The target is ChsH2 C-terminal OB-fold domain-containing protein, from the Terrabacteria group.

Target sequence: MASKGTVHTYTVLHLDLDGSPLAEPQIMAFVKLDGSDGGLVHRLGGVNPDEVEIGMTVEAVFKARGEREGSILDIEYFKPQ

Starting antibody Fv, with heavy (HC) and light (LC) chains each numbered sequentially: VH: EVKLLESGPGLVQPSQTLSLTCTVSGFPVSNHHISWVRQPPGKGLEWIAAINALGIEFYNSALKSRLSINRDTSKSQVFLKMNSLQTEDTAIYFCTRGHGAGGLAYWGPGTMVTVSS VL: DIQMTQSPPSLSASLGDKVTITCQASQDIREFLAWYQQKPGKAPRQLIRYASKLALGTPSRFSGSGSGRDFSFSISNVASEDIASYYCLQYNVGRTFGAGTKLEIK

This is the structural model for those sequences.
Amino acid sequence: MASKGTVHTYTVLHLDLDGSPLAEPQIMAFVKLDGSDGGLVHRLGGVNPDEVEIGMTVEAVFKARGEREGSILDIEYFKPQ
Amino acid sequence: EVKLLESGPGLVQPSQTLSLTCTVSGFPVSNHHISWVRQPPGKGLEWIAAINALGIEFYNSALKSRLSINRDTSKSQVFLKMNSLQTEDTAIYFCTRGHGAGGLAYWGPGTMVTVSS
Amino acid sequence: DIQMTQSPPSLSASLGDKVTITCQASQDIREFLAWYQQKPGKAPRQLIRYASKLALGTPSRFSGSGSGRDFSFSISNVASEDIASYYCLQYNVGRTFGAGTKLEIK
Repeated sequence: MASKGTVHTYTVLHLDLDGSPLAEPQIMAFVKLDGSDGGLVHRLGGVNPDEVEIGMTVEAVFKARGEREGSILDIEYFKPQ
Repeated sequence: EVKLLESGPGLVQPSQTLSLTCTVSGFPVSNHHISWVRQPPGKGLEWIAAINALGIEFYNSALKSRLSINRDTSKSQVFLKMNSLQTEDTAIYFCTRGHGAGGLAYWGPGTMVTVSS
Repeated sequence: DIQMTQSPPSLSASLGDKVTITCQASQDIREFLAWYQQKPGKAPRQLIRYASKLALGTPSRFSGSGSGRDFSFSISNVASEDIASYYCLQYNVGRTFGAGTKLEIK
């Protein structure tokens, strides 16, 4: 339900699960969702990895409306607010 | 209120090592990107080093061999060292902080460093 | 390393003019560009981030635009308090300032 949150912690991945280099570094963050005690681990986009800060505000970028299921699986990534 | 304050030696001689301290308040230093930027008298701004929330260090490639940055999060301080000073290292040195990954938003007043033989 | 070419290096304007400063990046920096105002003897002040978003407290007569490699910064209704040097900063990969533009009021 919540589409906004704050970055609690993050990491930068340079390799895929099979050990192959990623074309671009991937930022994975624990996003604490506004209005809840819970959070979600998801990709950050629209931000340079060396600019990420703990406590920064982010918002969800959703799949196209025709592809949505009405769940957290609808989130493609989080971006800086 | 976010504050950053630089301190340093003022006058140093060539070949010596510069040590600068940025003391911050109003935010936990461990959560934020902190950069050092310098400005020679009458000249433009030059970014020189940063440390991010993960403690990862970044350096201007032309200066990297002479620089180190680190922090003491319990004292709310960020440190810059520059070895083998030369007269062209004379500049005002600024400490600055990011804001929501929007670049360098908060700045200290700067401290003047003069390298003179 | 990303180079930033800022122009012009200086300009002179009358009160009430609109002025425009440009920055060109040596490679695509998306929207990760900020603009700074620096008055003599002072630290820089961020005016704009993400190419076009006004920082808190920036008057609306300041504006920015562009993406990719070509960026513009404009001041409409130039006032005497706008006498300063202006710098762009790319922050997509590392950080690189433009060389600066000195604005004078005639």

Every structure and binding verdict here comes from computation, not experiment.

Q: The starting antibody is the first working design, and its HC G98, in CDR-H3, grazes target E53. Is the HC G98P variant predicted to bind worse?

A: Yes, far worse, and the model cannot place it reliably. Proline may restrict a backbone that needs glycine's freedom.

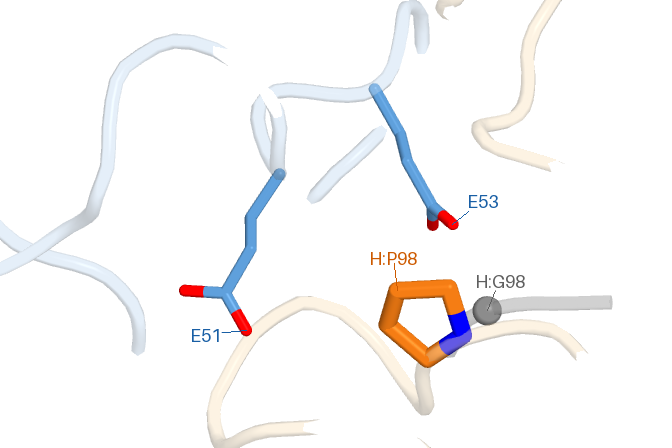
HC G98P near target E51 and E53, with the old side chain gray, the new one orange and target residues blue. In every panel, a dashed line is a polar contact in that particular model; only those that persist from model to model count as bonds in the text.

Q: HC A101, in CDR-H3, rests against target E51. Assume HC A101I is introduced. Is binding predicted to drop?

A: Yes, sharply, and no dependable binding mode emerges. Branched isoleucine probably crowds a space suited to a methyl group.

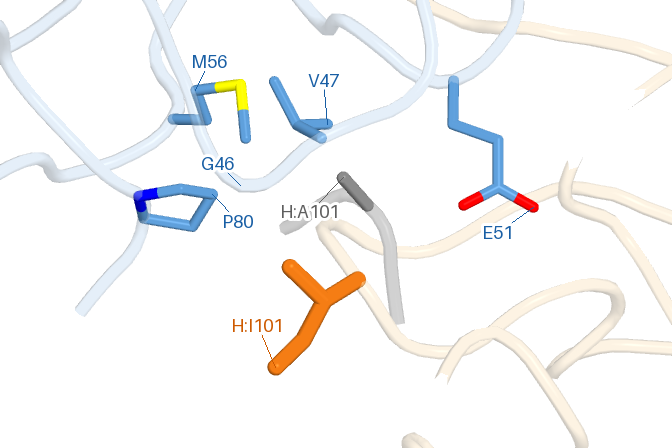
HC A101I with target G46, V47, E51, M56 and P80.

Q: In CDR-L3, LC Y91 lies against target E51 and hydrogen-bonds through its backbone to target N48, which LC V93 brushes. Would LC Y91N+V93I make a poorer binder in the model?

A: Yes, a far poorer one, of uncertain placement. Losing the ring against E51 is a plausible cause, but either substitution could contribute.

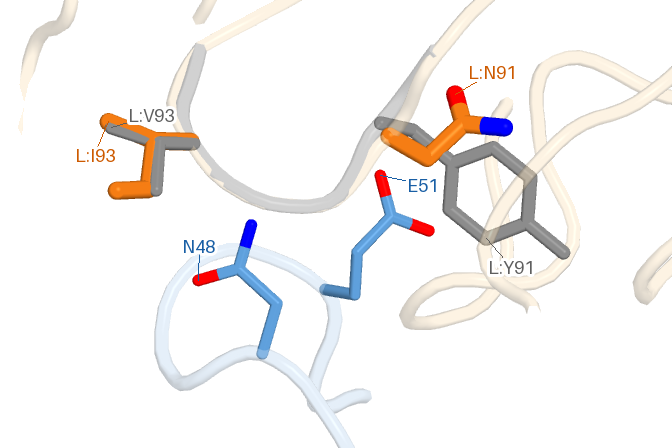
LC Y91N+V93I overlaid on the earlier pose, with target N48 and E51.

Q: HC H32, in CDR-H1, both packs against and hydrogen-bonds to target E53. Does HC H32Y retain, exceed or fall short of the working design's predicted binding?

A: It falls far short, without a settled pose. Tyrosine is longer than histidine and probably cannot offer the glutamate a donor in the same place.

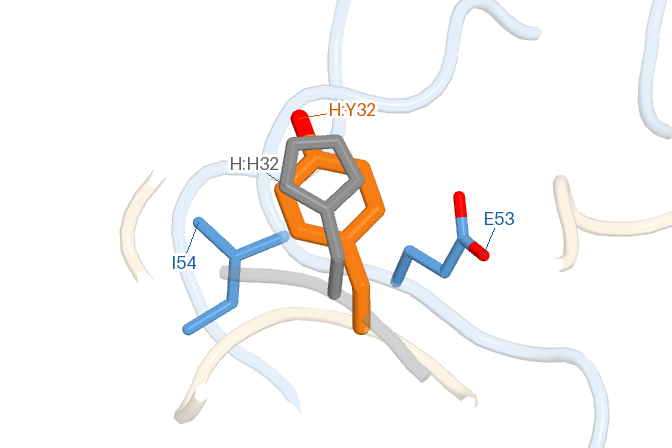
HC H32Y with target E53 and I54.

Q: HC G100, in CDR-H3, makes a backbone hydrogen bond to target E53. Is any binding benefit predicted from HC G100F?

A: None. It is a large liability, and the modelled complex becomes unreliable. A rigid ring may not fit where the loop runs so close to the target.

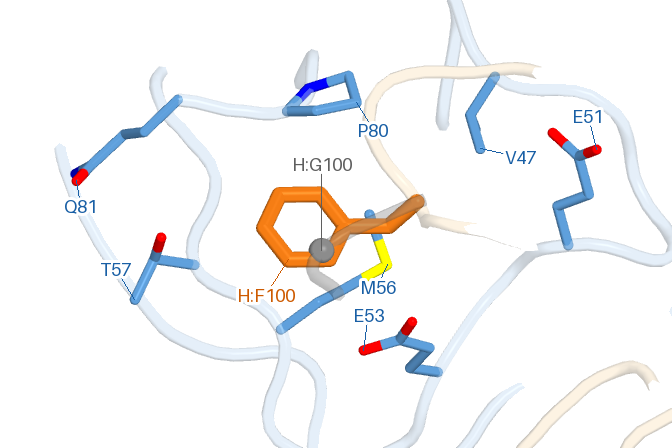
HC G100F with target V47, E51, E53, M56, T57, P80 and Q81.

Q: HC A53, in CDR-H2, sits against target Y10 and I54. Is the HC A53P variant a stronger predicted binder than the working design?

A: Yes, stronger, and it becomes the working design. Proline keeps both contacts, and LC K53 gains a hydrogen bond to the backbone of target Q81. The ring probably suits this hydrophobic patch while stiffening the loop.

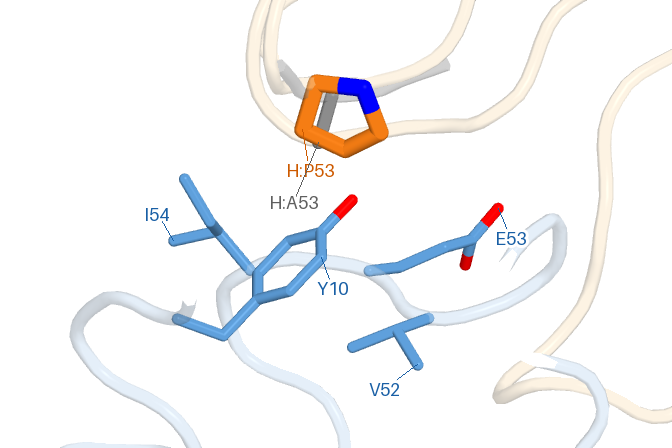
HC A53P with target Y10, V52, E53 and I54.

Q: HC E57, in CDR-H2, has no lasting target contact, while HC G100 bonds through its backbone to target E53. Is the HC E57T+G100N variant expected to bind worse?

A: No, better, and both substitutions carry forward. HC N100 keeps the E53 bond, packs against target M56 and T57, and hydrogen-bonds to that threonine's side chain and backbone. HC H99 gains a backbone bond to E53, and LC F32 reaches target N48, while HC A101 leaves target V47.

The compact amide seems well matched to this partly polar site. HC T57 still makes no steady contact, but removing a negative charge may also help against an acidic surface, so the credit cannot be divided.

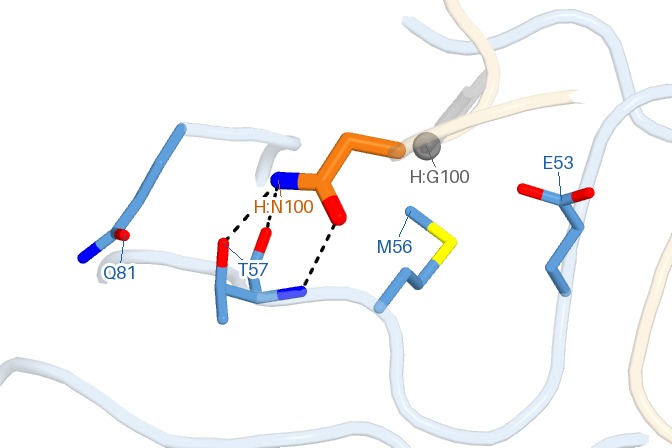
HC G100N with target E53, M56, T57 and Q81.

Q: HC N31, in CDR-H1, packs against target I54 and shares a backbone-to-backbone hydrogen bond with it. Assume HC N31D is introduced. Is binding predicted to drop?

A: Yes, steeply, leaving the pose in doubt. Aspartate has nearly the same shape, so its charge is the likely problem, next to hydrophobic I54 and near acidic E53.

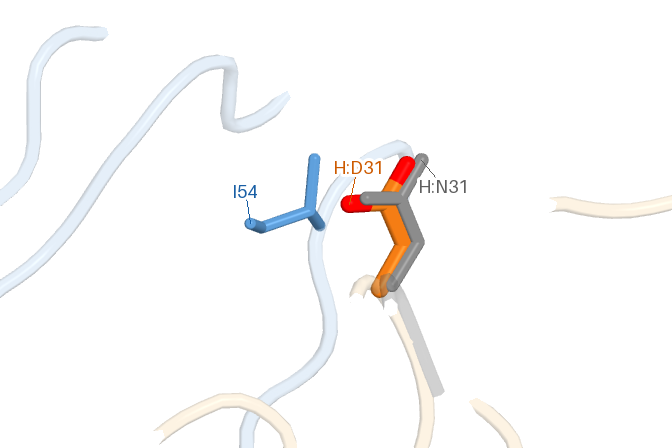
HC N31D overlaid on the earlier pose, with target I54.

Q: LC Y91 still contacts target E51 and bonds through its backbone to target N48. Would LC Y91I make a poorer binder in the model?

A: Yes, much poorer, with no trustworthy placement. This substitution stands alone, suggesting that hydrophobicity is not enough and that tyrosine's flat shape or reach matters.

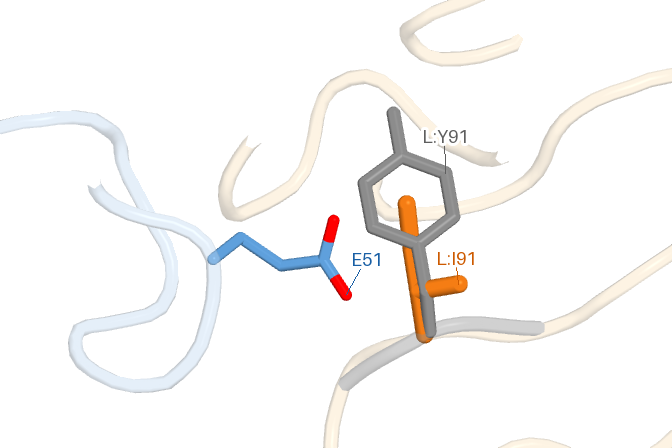
LC Y91I overlaid on the earlier pose, with target E51.

Q: HC N100 bonds to target E53 and T57 and packs against M56 and T57, while HC A101 touches target E51 and M56. Does HC N100W+A101F retain, exceed or fall short of the working design's predicted binding?

A: It falls far short and cannot be positioned with confidence. Large hydrophobic residues have already fared badly at each position separately, so crowding at either or both is plausible.

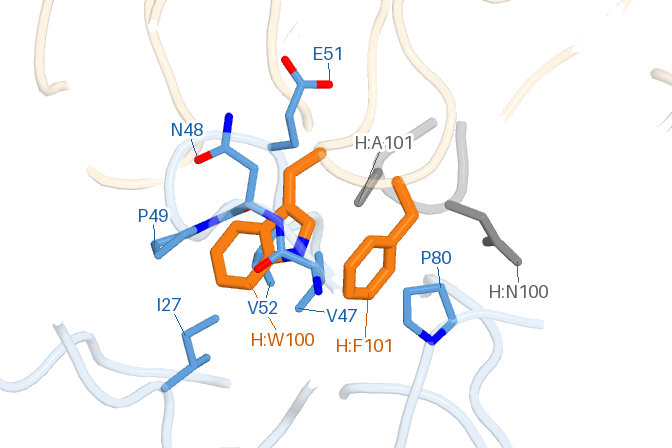
HC N100W+A101F overlaid on the earlier pose, with target I27, V47, N48, P49, E51, V52 and P80.

Q: HC P53 rests on target Y10 and I54, and HC G102, in CDR-H3, skims target E51. Is any binding benefit predicted from HC P53S+G102D?

A: None. The penalty is large and the binding mode unresolved. Serine may weaken hydrophobic packing and aspartate may repel E51, but this round cannot separate the effects.

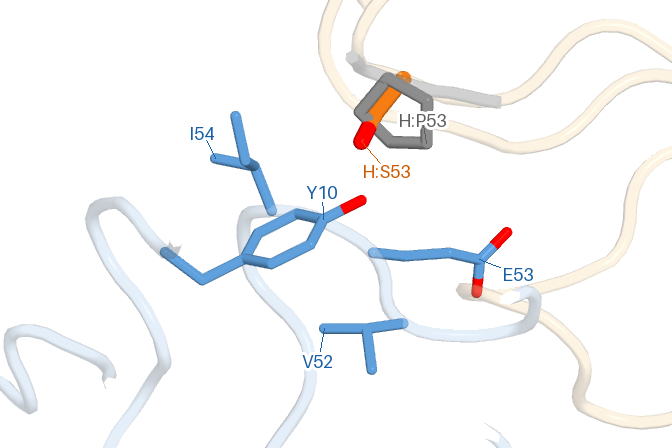
HC P53S overlaid on the earlier pose, with target Y10, V52, E53 and I54.

Q: HC H33, in CDR-H1, touches target E53 and bonds to it through the backbone. LC Y91 engages target N48 and E51. Is HC H33Y + LC Y91N a stronger predicted binder than the working design?

A: No, far weaker, with no convincing pose. Every replacement of LC Y91 so far has come with a loss, so little can be concluded about HC H33Y itself.

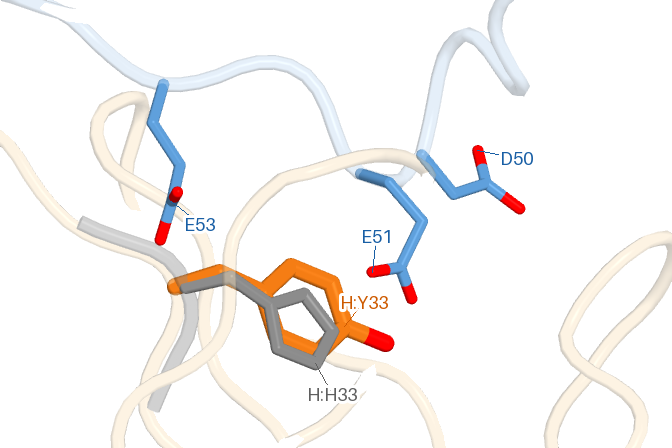
HC H33Y overlaid on the earlier pose, with target D50, E51 and E53.

Q: HC N100 lies against target M56 and T57 and hydrogen-bonds to T57 and E53. Is the HC N100Y variant expected to bind worse?

A: Yes, far worse, and its placement is uncertain. As with phenylalanine, the ring is probably too bulky, and its distant hydroxyl is unlikely to reproduce the amide's bonds.

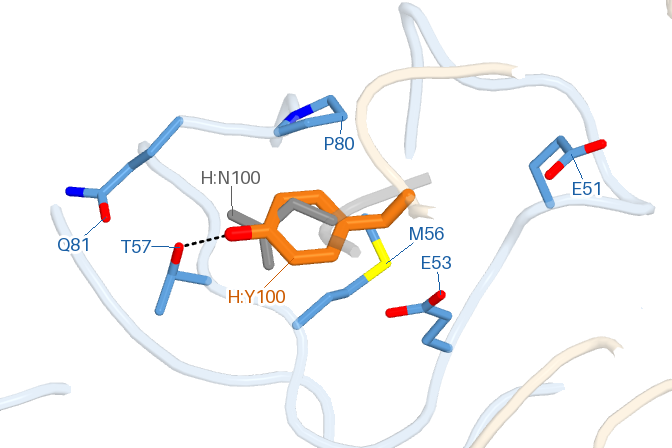
HC N100Y with target E51, E53, M56, T57, P80 and Q81.

Q: In CDR-H3, HC G98 now has a backbone hydrogen bond to target E53, and HC L104 has no persistent target contact. Assume HC G98S+L104P is introduced. Is binding predicted to drop?

A: No, it is predicted to rise, and this becomes the working design. HC S98 only brushes target E51 and E53, and HC P104 makes no steady contact. Elsewhere, HC H33 gains packing on target E51, HC P53 reaches target V52, and HC N52 bonds to the backbone of target D50. HC H32 loses its packing on E53, and HC H33 and H99 lose their backbone bonds to it.

The contacts alone do not explain the gain, and neither substitution is isolated. The pair may reshape the loop, with serine leaving position 98 the freedom that proline apparently removes.

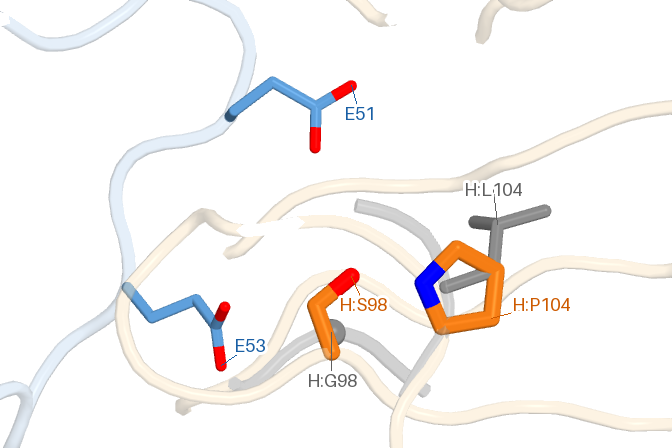
HC G98S+L104P with target E51 and E53.

Q: HC N31 holds target I54 by packing and a backbone bond, while LC V93 lightly touches target N48. Would HC N31Q + LC V93P make a poorer binder in the model?

A: Yes, a far poorer one, without a reliable pose. The longer amide may fit badly against I54, or proline may distort CDR-L3.

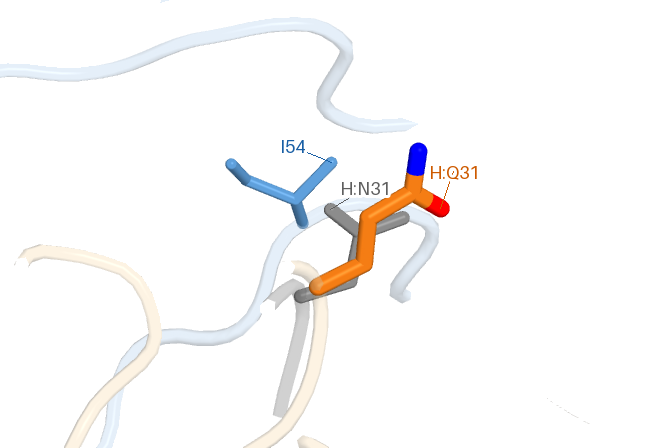
HC N31Q overlaid on the earlier pose, with target I54.

Q: HC N100 packs against target M56 and T57 and bonds to T57. LC N92, in CDR-L3, bonds through its backbone to target N48. Does HC N100G + LC N92R retain, exceed or fall short of the working design's predicted binding?

A: It falls far short, and the model finds no clear placement. Glycine gives up the side-chain contacts, but the starting design managed with it, so bulky arginine may share responsibility.

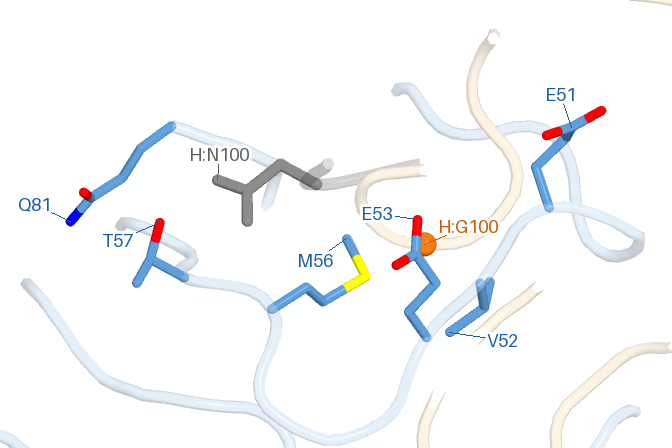
HC N100G overlaid on the earlier pose, with target E51, V52, E53, M56, T57 and Q81.

Q: HC L54, in CDR-H2, leans on target Y10, and LC Y91 contacts target N48 and E51. Is any binding benefit predicted from HC L54A + LC Y91A?

A: None. The loss is large and the pose doubtful. Both substitutions remove packing surface, though the sensitivity of LC Y91 could suffice to explain it.

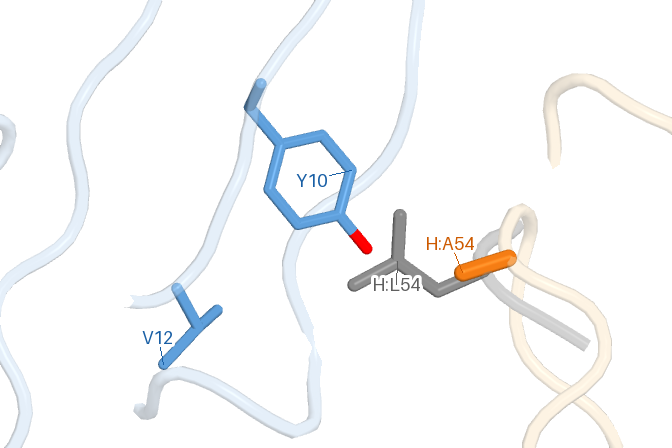
HC L54A overlaid on the earlier pose, with target Y10 and V12.

Q: HC H99, in CDR-H3, has only glancing contact with target E53. Is the HC H99E variant a stronger predicted binder than the working design?

A: No, about equivalent, and it is not kept. Glutamate likewise just grazes E53, while HC H33 regains its backbone bond there. This side chain probably lies too far out for the charge to matter much.

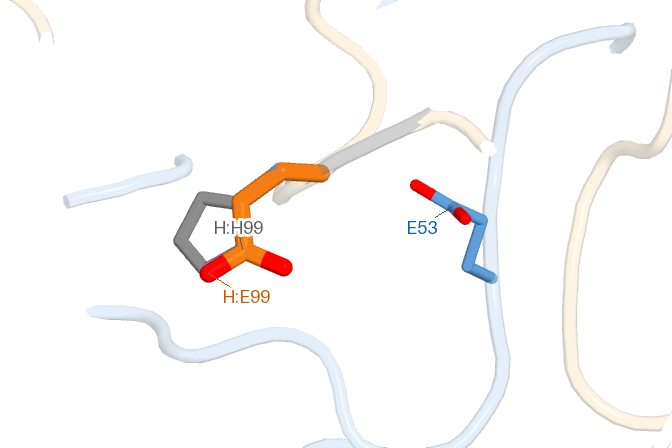
HC H99E with target E53.

The best design overall carries HC A53P+E57T+G98S+G100N+L104P with an unchanged LC. It is predicted to bind far better than the start, through a confidently modelled interface.

Final sequence: VH: EVKLLESGPGLVQPSQTLSLTCTVSGFPVSNHHISWVRQPPGKGLEWIAAINPLGITFYNSALKSRLSINRDTSKSQVFLKMNSLQTEDTAIYFCTRSHNAGGPAYWGPGTMVTVSS VL: DIQMTQSPPSLSASLGDKVTITCQASQDIREFLAWYQQKPGKAPRQLIRYASKLALGTPSRFSGSGSGRDFSFSISNVASEDIASYYCLQYNVGRTFGAGTKLEIK

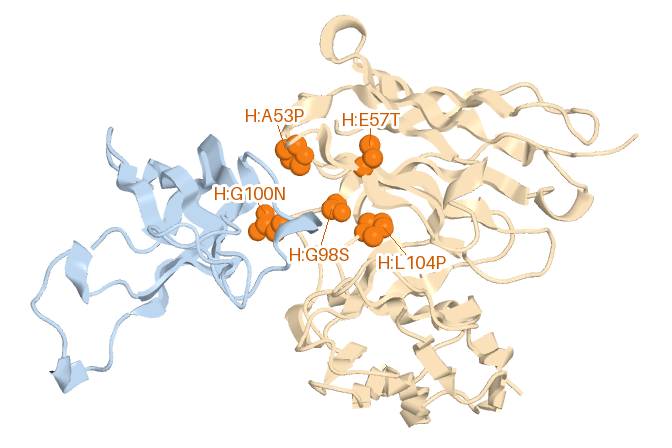
The final complex, with the target pale blue, the binder pale orange and side chains that differ from the start as orange spheres.

The predictions favor a close fit around the target's acidic D50, E51 and E53. HC H32 hydrogen-bonds to E53, LC R95 forms a salt bridge with E51, and HC H33, HC F58 and the ring of LC Y91 supply packing. Beside them, the backbones of LC Y91 and N92 bond to target N48, and LC F32 covers target G46 to N48.

The target's hydrophobic Y10, V52 and I54 suit proline at HC 53, with leucine at HC 54 and a neutral asparagine at HC 31. Target M56 and T57 appear to prefer a compact amide at HC 100 beside a small residue at HC 101. HC T57, S98 and P104 are worth keeping, although each arrived as part of a pair and any benefit seems indirect.

The predictions argue against aromatic rings at HC 100, bulk at HC 101, proline at HC 98, tyrosine at HC 32, aspartate at HC 31 and replacing LC Y91.